# Designing a minibinder against an Azospirillaceae MOFRL domain-containing protein

Our target was a MOFRL domain-containing protein from Azospirillaceae.

Target sequence: MNGSGEPVPPWRNNAMTQTPPDLLRQLYQTALAASADRQSHPTRDRSATARSAAMALTSDLGLEAIQLETVPDAGIPALVRPHADLARATPPGTVIFSSASPQRLRGQDNLARNLSYLLGLGLALDGARDIWALAADTEGLDSGGAAAGALLHPDSLSRALALGLEPGSLLDQGEALHFFASLNDLLPPAPAEARIRDFRAILVL

Starting binder: MSRRRRRRRYTFTYDGVVFRLTLYSSSDDSEFITPLPDGSLRFRRSPDSDPVIFPPDDVVLRSSEDVED

Predicted starting complex, target first:
């Protein structure tokens, strides 16, 4: 029971043993495992299977899941503000799952943009408390294979500023990899058998 | 009672980008996105929080439906 006499939400009890970044990592690891369990089937993209597995875990943890799909003709700047506004409007205890549009997956442009998306989202969130995010692709196209993706924290911008980084300039220069690497928030390279073109999750607590 | 799981799906435009949002309600959830008479959209963060209101020129609701599965 909290101070108002209302029952404690189920996800609070689960979160006492797990930090919000670790929860996002758990969702991502579940997605990786699901994408790898489809042995013998030569599917070229397992992002939907991975997302469904992560959504199932979200529900098992007592969290709400939102699936957000876009068909943008515009680039990442057109997506990050609506995603940030939606995250701020979303009830606590929710995970928002999203993906790049199928149209932008042609020619690898979208896969090379997950780190830029995540940095742009961080700028749009502007340190909003209680919102974390993760974005990844298993080929690691944003980093030449050095990382699968990254985590975004409420304090990512303040930590970057403390290191003398300029987040907006890094985004404009296409240096999102440098931003997340400097913060030690990169995800390790993915297993060879996983085939996730994108995995994007925003955790609102 | 555990109601059968209902999923509310909204299709809306935000600054020229088409979004499709599927919200999985746990049970007797109120509507997450509610169109208002003046054409604005109300996004409700939670029953106990202030809603976020988007004016008609910024966000346009295209459809709203319940889906099963």
């Amino acid at each position: 029971m909290n101070g108002s006499g209302e029952p404690v939400p189920p996800w609070r009890n689960n979160a006492m043993t797990q930090t919000p970044p670790d929860l996002l990592r758990q969702l991502y690891q579940t997605a990786l495992a699901a994408s790898a369990d489809r042995q013998s089937h030569p599917t070229r993209d397992r992002s939907a299977t991975a997302r469904s597995a992560a959504m199932a875990l979200t529900s098992d943890l007592g969290l709400e899941a939102i699936q957000l799909e876009t068909v943008p003709d515009a680039g990442i700047p057109a997506l990050v503000r609506p995603h940030a506004d939606l995250a701020r409007a979303t009830p606590p205890g929710t995970v928002i799952f999203s993906s790049a549009s199928p149209q932008r997956l042609r020619g690898q442009d979208n896969l090379a943009r997950n780190l830029s998306y995540l940095l742009g989202l961080g700028l749009a969130l502007d340190g909003a408390r209680d919102i974390w995010a993760l974005a990844a692709d298993t080929e690691g196209l944003d980093s030449g294979g050095a990382a699968a993706g990254a985590l975004l924290h409420p304090d990512s911008l303040s930590r970057a500023l403390a290191l003398g980084l300029e987040p907006g300039s890094l985004l404009d220069q296409g240096e999102a990899l440098h931003f997340f690497a400097s913060l030690n928030d990169l995800l390790p390279p993915a297993p060879a058998e996983a085939r996730i073109r994108d995995f994007r999750a925003i955790l609102v607590l | 009672m555990s109601r059968r799981r209902r999923r509310r799906r909204y299709t809306f435009t935000y600054d020229g980008v088409v979004f499709r949002l599927t919200l999985y309600s746990s049970s007797d959830d109120s509507e997450f996105i509610t169109p208002l008479p003046d054409g604005s959209l109300r996004f409700r963060r939670s029953p106990d929080s202030d809603p976020v209101i988007f004016p008609p020129d910024d966000v346009v609701l295209r459809s709203s439906e319940d889906v099963e599965d």

Nothing here was measured in the laboratory; every structure and binding effect is a computational prediction.

## 1. Y14F, F32N and D48P

If Y14F, F32N and D48P were made together in the starting binder, binding was likely to be far poorer. The candidate could not be placed on the target with confidence, so let's look at what the original residues did.

Y14, on the binder's first strand, lay against target P82 and hydrogen-bonded to target D85. Phenylalanine lacks the hydroxyl for that bond. The binder's loop residue F32 covered target L86, A89, T90 and P91, a largely nonpolar patch ill suited to asparagine. Its D48, also in a loop, had no lasting contact. We could not single out a culprit, and the starting design remained the incumbent.

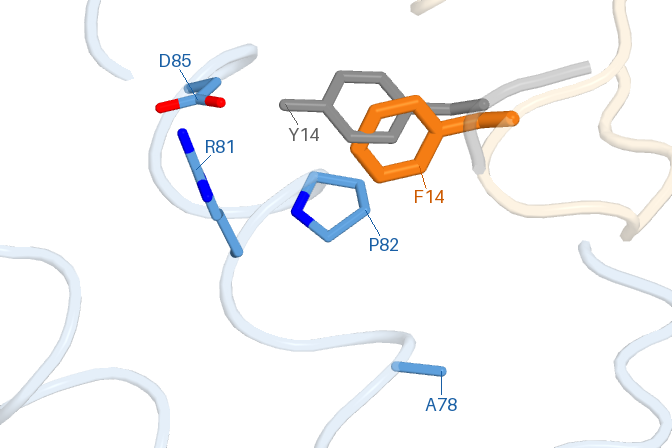
Y14F, laid onto the earlier pose near target R81, P82 and D85, with the old side chain gray, the new one orange and target residues blue. Dashes in these pictures mark polar contacts in a single prediction; the text goes by what most predictions agree on, which may be fewer bonds.

## 2. V17D and V52Y

When V17D and V52Y were modeled, the complex was severely destabilized, and no reliable pose emerged. The binder's V17, on its second strand, had rested on target T70, and its V52, on the fifth strand, on target A89. Aspartate may have put a charge where a nonpolar contact was needed, or tyrosine may have been too bulky. We kept neither.

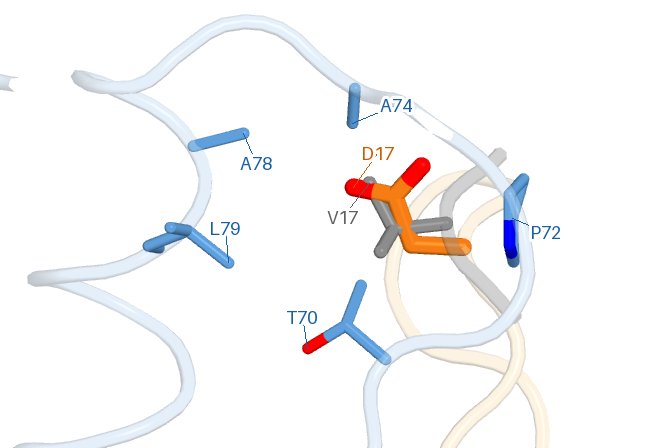
V17D beside target T70, P72, A78 and L79.

## 3. V18N and F19V

With V18N and F19V, the binder's predicted hold on the target loosened drastically, again leaving no trustworthy pose. Both positions lay in the binder's second strand, which paired with the target strand running from E64 to V71. Binder V18 bonded backbone to backbone with target V71, while binder F19 spread across target L68, T70, L79 and P82.

Asparagine is a poor strand former, and valine has much less reach than phenylalanine. Either could have hurt, and the incumbent stayed.

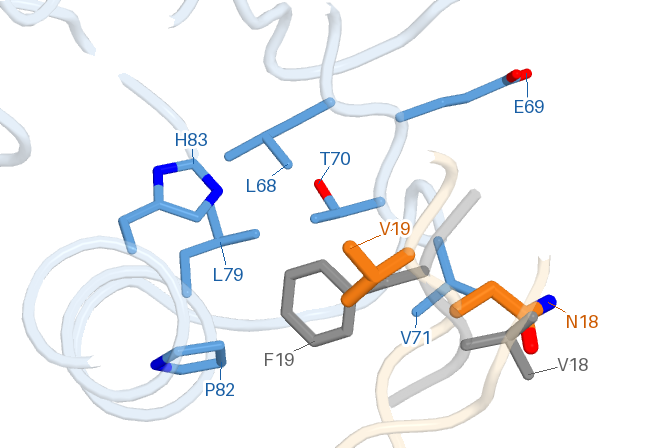
F19V and V18N near target L68, T70, V71, L79 and P82.

## 4. V18L and Y24I

For V18L with Y24I, the computed result was tighter binding. The binder's L18 kept the backbone bond to target V71 and added side-chain packing against target V71 and P72, plausibly because leucine reaches farther. Further along the strand, I24 did what tyrosine had done, touching target M55 and A65 and bonding to the A65 backbone. The binder's R45 also gained a hydrogen bond to the backbone of target T90.

The credit belonged to the pair, and this candidate became the incumbent.

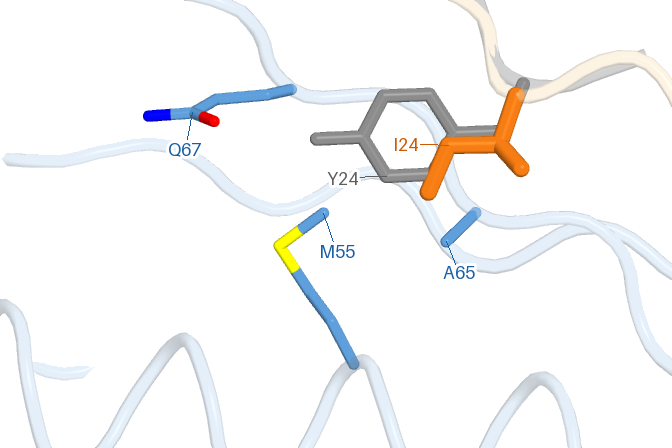
Y24I next to target M55, A65 and Q67.

## 5. F19L

If F19L was made alone, we could expect much poorer binding. The binder's leucine still met target L68 and P82, but no longer T70 or L79. Binder V17 picked up target A78, while binder R45 lost its bonds to the backbones of target R88 and T90. In this setting, the smaller side chain seemingly left the space between the target's strand and helix underfilled. The incumbent kept its phenylalanine.

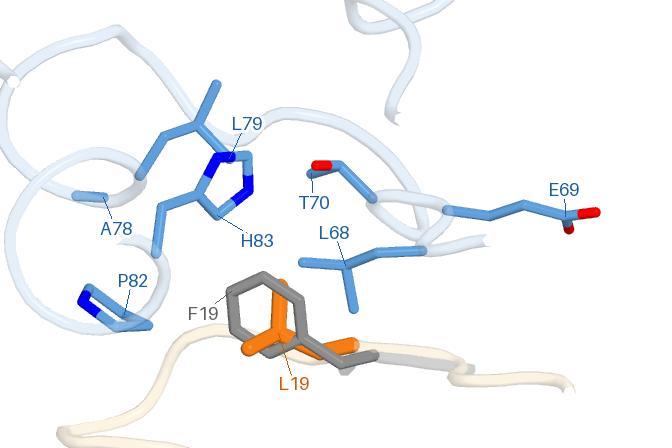
F19L among target L68, T70, L79 and P82.

## 6. F19L, V52L and S64D

When F19L was modeled together with V52L and S64D, the complex was stabilized. The binder's L19 again covered less than phenylalanine, this time target L68 and T70. But its L52 reached D85, L86 and A89 on the target helix, where valine had met only A89. Binder position 64, in a loop, made no steady contact as serine or aspartate.

Elsewhere, binder R45 gained packing and a backbone bond with target A89 but lost its bond to target R88. Binder F43 and F54 let go of target A89 and D85, respectively.

Notice that the same F19L fared quite differently in company. Broader coverage of the helix by L52 may have compensated, though we could not separate it from S64D. All three substitutions entered the incumbent.

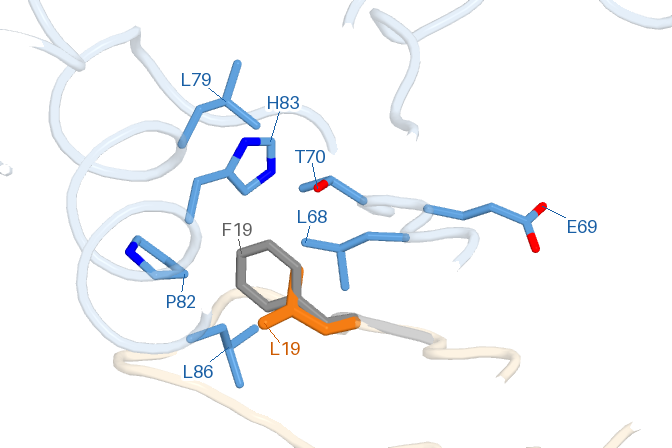
F19L with target L68, T70, P82 and L86.

## 7. L18F, R20Y and L21I

With L18F, R20Y and L21I, the modeled grip weakened greatly, and the binder found no dependable position. All three altered the pairing strand. Binder L18 had bonded to the backbone of target V71, and binder L21 had nestled against target I66 and L68. Binder R20 had offered target E69 a backbone bond, packing and a salt bridge.

Tyrosine could not supply that charge, and the other substitutions reshaped nonpolar side chains. Which mattered most was unresolved, and we carried none forward.

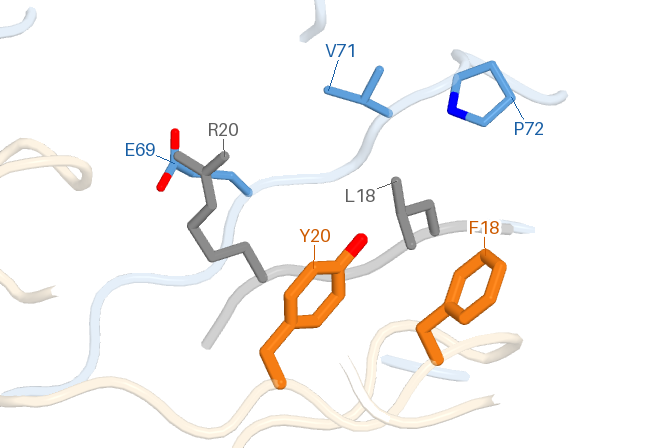
R20Y and L18F, laid onto the earlier pose by target E69, V71 and P72.

## 8. D29R

For D29R, the calculation gave essentially unaltered binding. The binder's loop aspartate had made no consistent contact. Arginine lay against target E64, formed a salt bridge with it and hydrogen-bonded to target T94, while binder S26 gained a backbone bond to that glutamate.

That sounds attractive, but exposed salt bridges often barely repay the cost of shedding water and ordering a long side chain. Perhaps that happened here. The incumbent was retained.

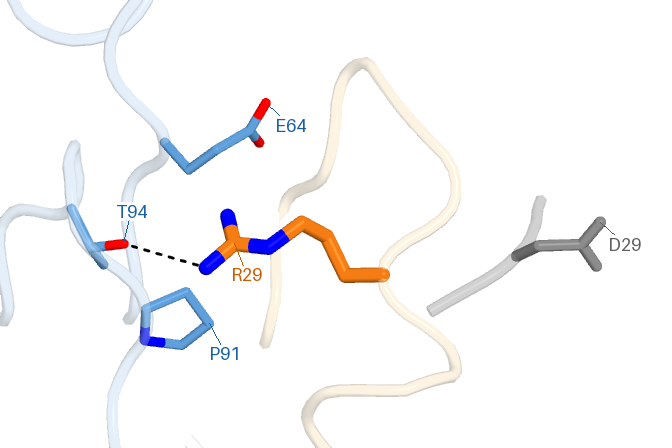
D29R near target E64, P91 and T94, with the old binder laid onto the new pose.

## 9. S25I

If S25I was made, binding was predicted to be better. At the end of the binder's pairing strand, serine had only grazed target E64, and isoleucine now packed against it. Remember that glutamate has a nonpolar stem, and that branched side chains like isoleucine favor strands. Both may have helped.

The binder's R5 also engaged a target helix, bonding to T58 and the M55 backbone and leaning on S59. Binder F12 lost target L86, and binder R20 lost its packing and salt bridge with target E69. Even so, this became the incumbent.

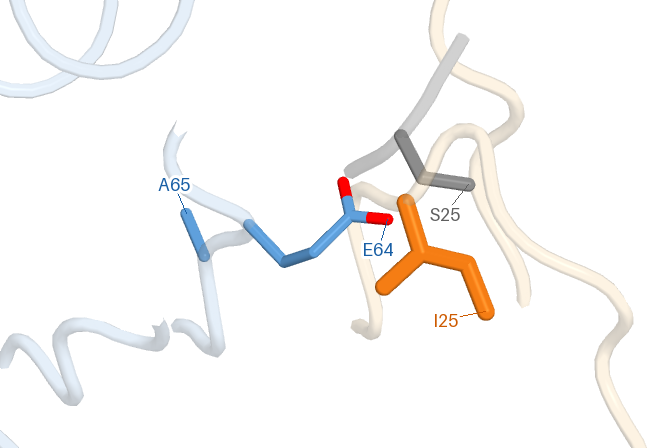
S25I beside target E64 and A65.

## 10. R20N

When R20N was modeled, the complex was strongly destabilized. Yet the binder's asparagine kept the backbone bond to target E69, which was the arginine's only steady contact by then.

The changes appeared elsewhere. Binder R5 lost its bonds to target M55 and T58, and binder V17 left target T70, although binder L52 gained target A89. Asparagine's weak preference for strands might explain this, but the local contacts did not. R20 stayed.

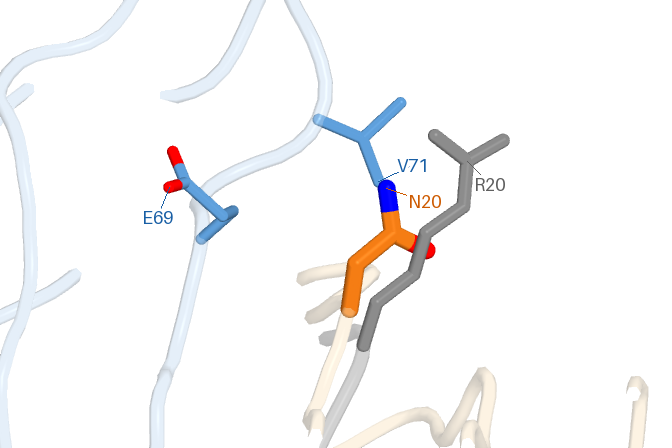
R20N opposite target E69 and V71.

## 11. Y10Q, R20N and D29R

With Y10Q, R20N and D29R, the predicted hold slackened sharply, and no credible pose remained. Neither the binder's Y10, on its first strand, nor its D29 had steadily touched the target, and its R20 had paired with target E69. R20N had already done badly alone, so it was a reasonable suspect, though losing the tyrosine might also have disturbed the binder's fold. The incumbent stood.

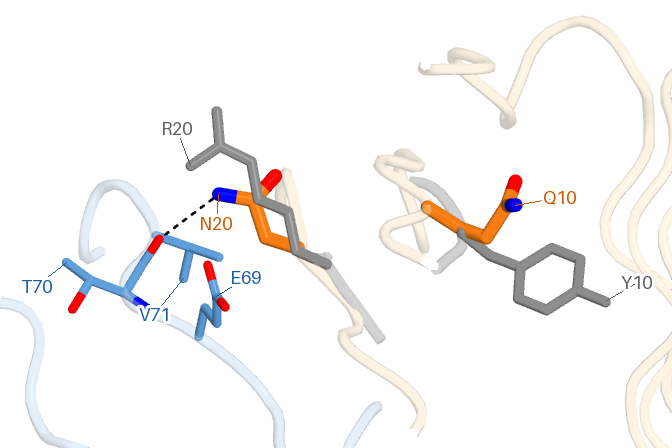
R20N and Y10Q, with target E69, T70 and V71.

## 12. R45K

For R45K, we computed far weaker binding. In this binder loop, lysine preserved the backbone bond to target A89 and the packing on target A89, T90 and P92. It lost arginine's salt bridge to target D130 and its hydrogen bond to the backbone of target L205. Binder R5 also came away from target M55, T58 and S59.

The charge was the same, so arginine's longer reach and forked, hydrogen-bonding tip probably mattered. We kept R45.

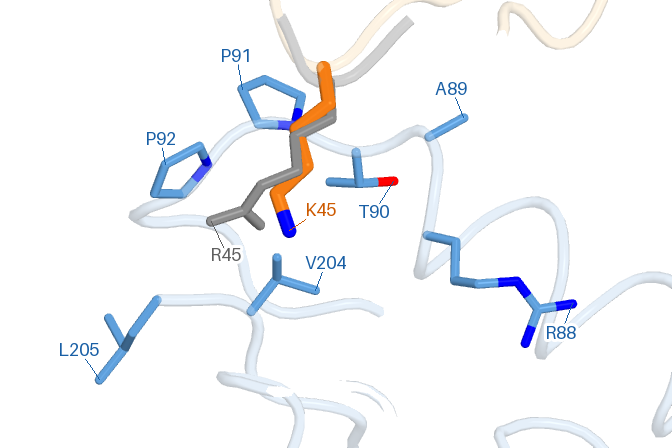
R45K near target A89, T90, P92 and L205.

## 13. L23I

If L23I was made, the predictions pointed to much poorer binding. Leucine, in the binder's pairing strand, had sat against target I66, whereas isoleucine touched target L86 instead. Binder R45 gained a bond to the backbone of target T90 and binder L52 reached target A89, but R5 again lost its helix contacts.

These side chains are isomers, so the position appeared sensitive to shape. The incumbent kept leucine.

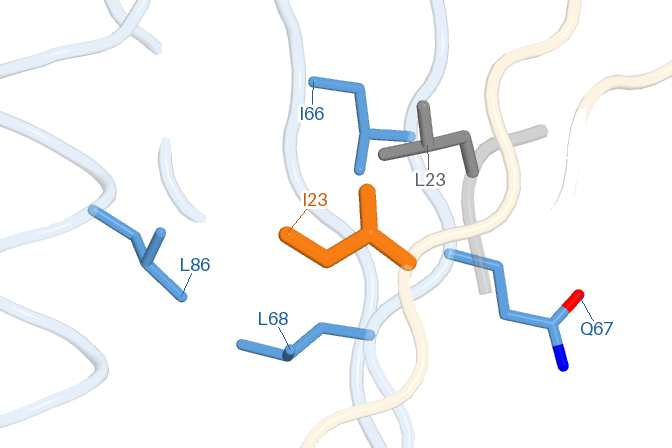
L23I among target I66, L68 and L86, with the old binder laid onto the new pose.

## 14. D29R

When D29R was modeled on the incumbent carrying I25, the complex was heavily destabilized. The binder's arginine again packed and formed a salt bridge with target E64, where aspartate had made no steady contact, but this time without the bond to target T94. Binder L52 gained target A89, while binder R5 lost its bonds to target M55 and T58, and binder V17 lost target T70.

This substitution had been neutral before S25I. Perhaps R29 and I25 competed around target E64, although the contacts did not establish that. D29 remained.

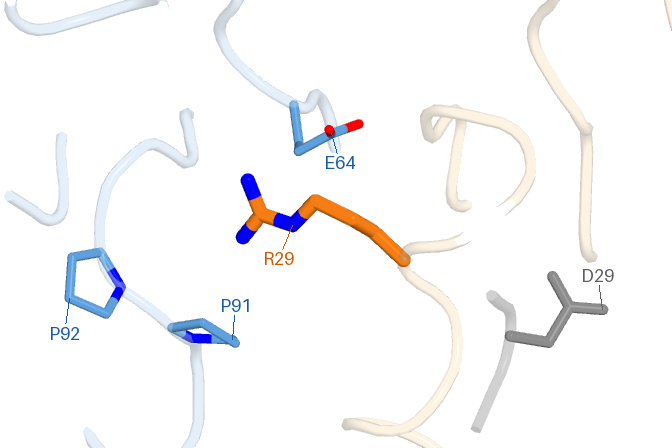
D29R by target E64, P91 and P92, with the old binder laid onto the new pose.

## 15. R5I

With R5I, the expected hold on the target was far looser, and the model could not settle on a convincing pose. From the binder's N-terminal loop, R5 had bonded to target T58 and the backbones of target M55 and L63, and had rested on target S59. Isoleucine's side chain can make no hydrogen bonds, so it probably removed an anchor. The incumbent was unchanged.

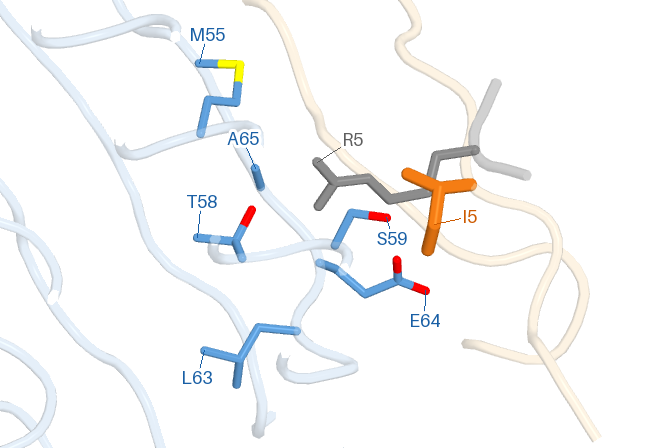
R5I, laid onto the earlier pose near target M55, T58, S59 and L63.

## What this target wanted from a binder

The best design was candidate 9, carrying V18L, F19L, Y24I, S25I, V52L and S64D. It had a confidently modeled interface and was predicted to bind far better than the start.

Final binder: MSRRRRRRRYTFTYDGVLLRLTLIISSDDSEFITPLPDGSLRFRRSPDSDPLIFPPDDVVLRSDEDVED

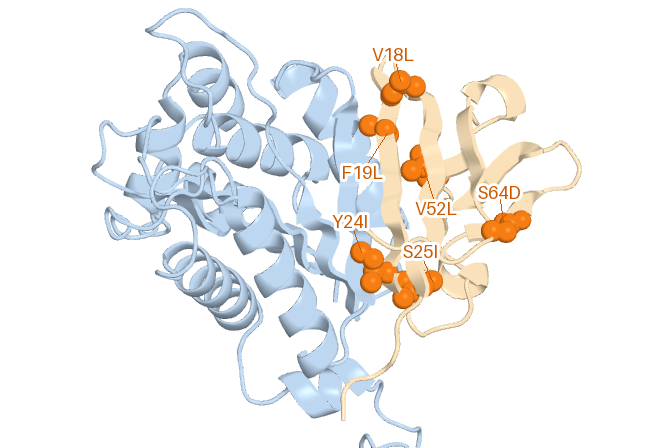
The whole final complex, with the target pale blue, the binder pale orange and side chains that differ from the start as orange spheres.

So what did the predictions favor? First, a binder strand whose positions 18, 20, 22 and 24 paired with the backbones of target V71, E69, Q67 and A65. Along it, they favored nonpolar side chains of the right shape, notably L23 against target I66 and I25 against target E64. Leucine at 18 and isoleucine at 24 succeeded as a pair, and leucine at 19 only alongside V52L and S64D.

Second, the favored design covered the target's P82 to A89 helix with Y14, F43 and L52, the tyrosine also bonding to target D85. Its F32 covered target I66 and P91, and its S26 and S27 bonded to target E64.

Third, the predictions favored arginine at binder position 5, for target T58 and the nearby backbone, and at 45, for target D130 and L205.

They argued against replacing those arginines, putting asparagine in the pairing strand, or assuming that similar side chains were interchangeable. And an extra salt bridge, like that from binder position 29, was no guarantee of tighter predicted binding.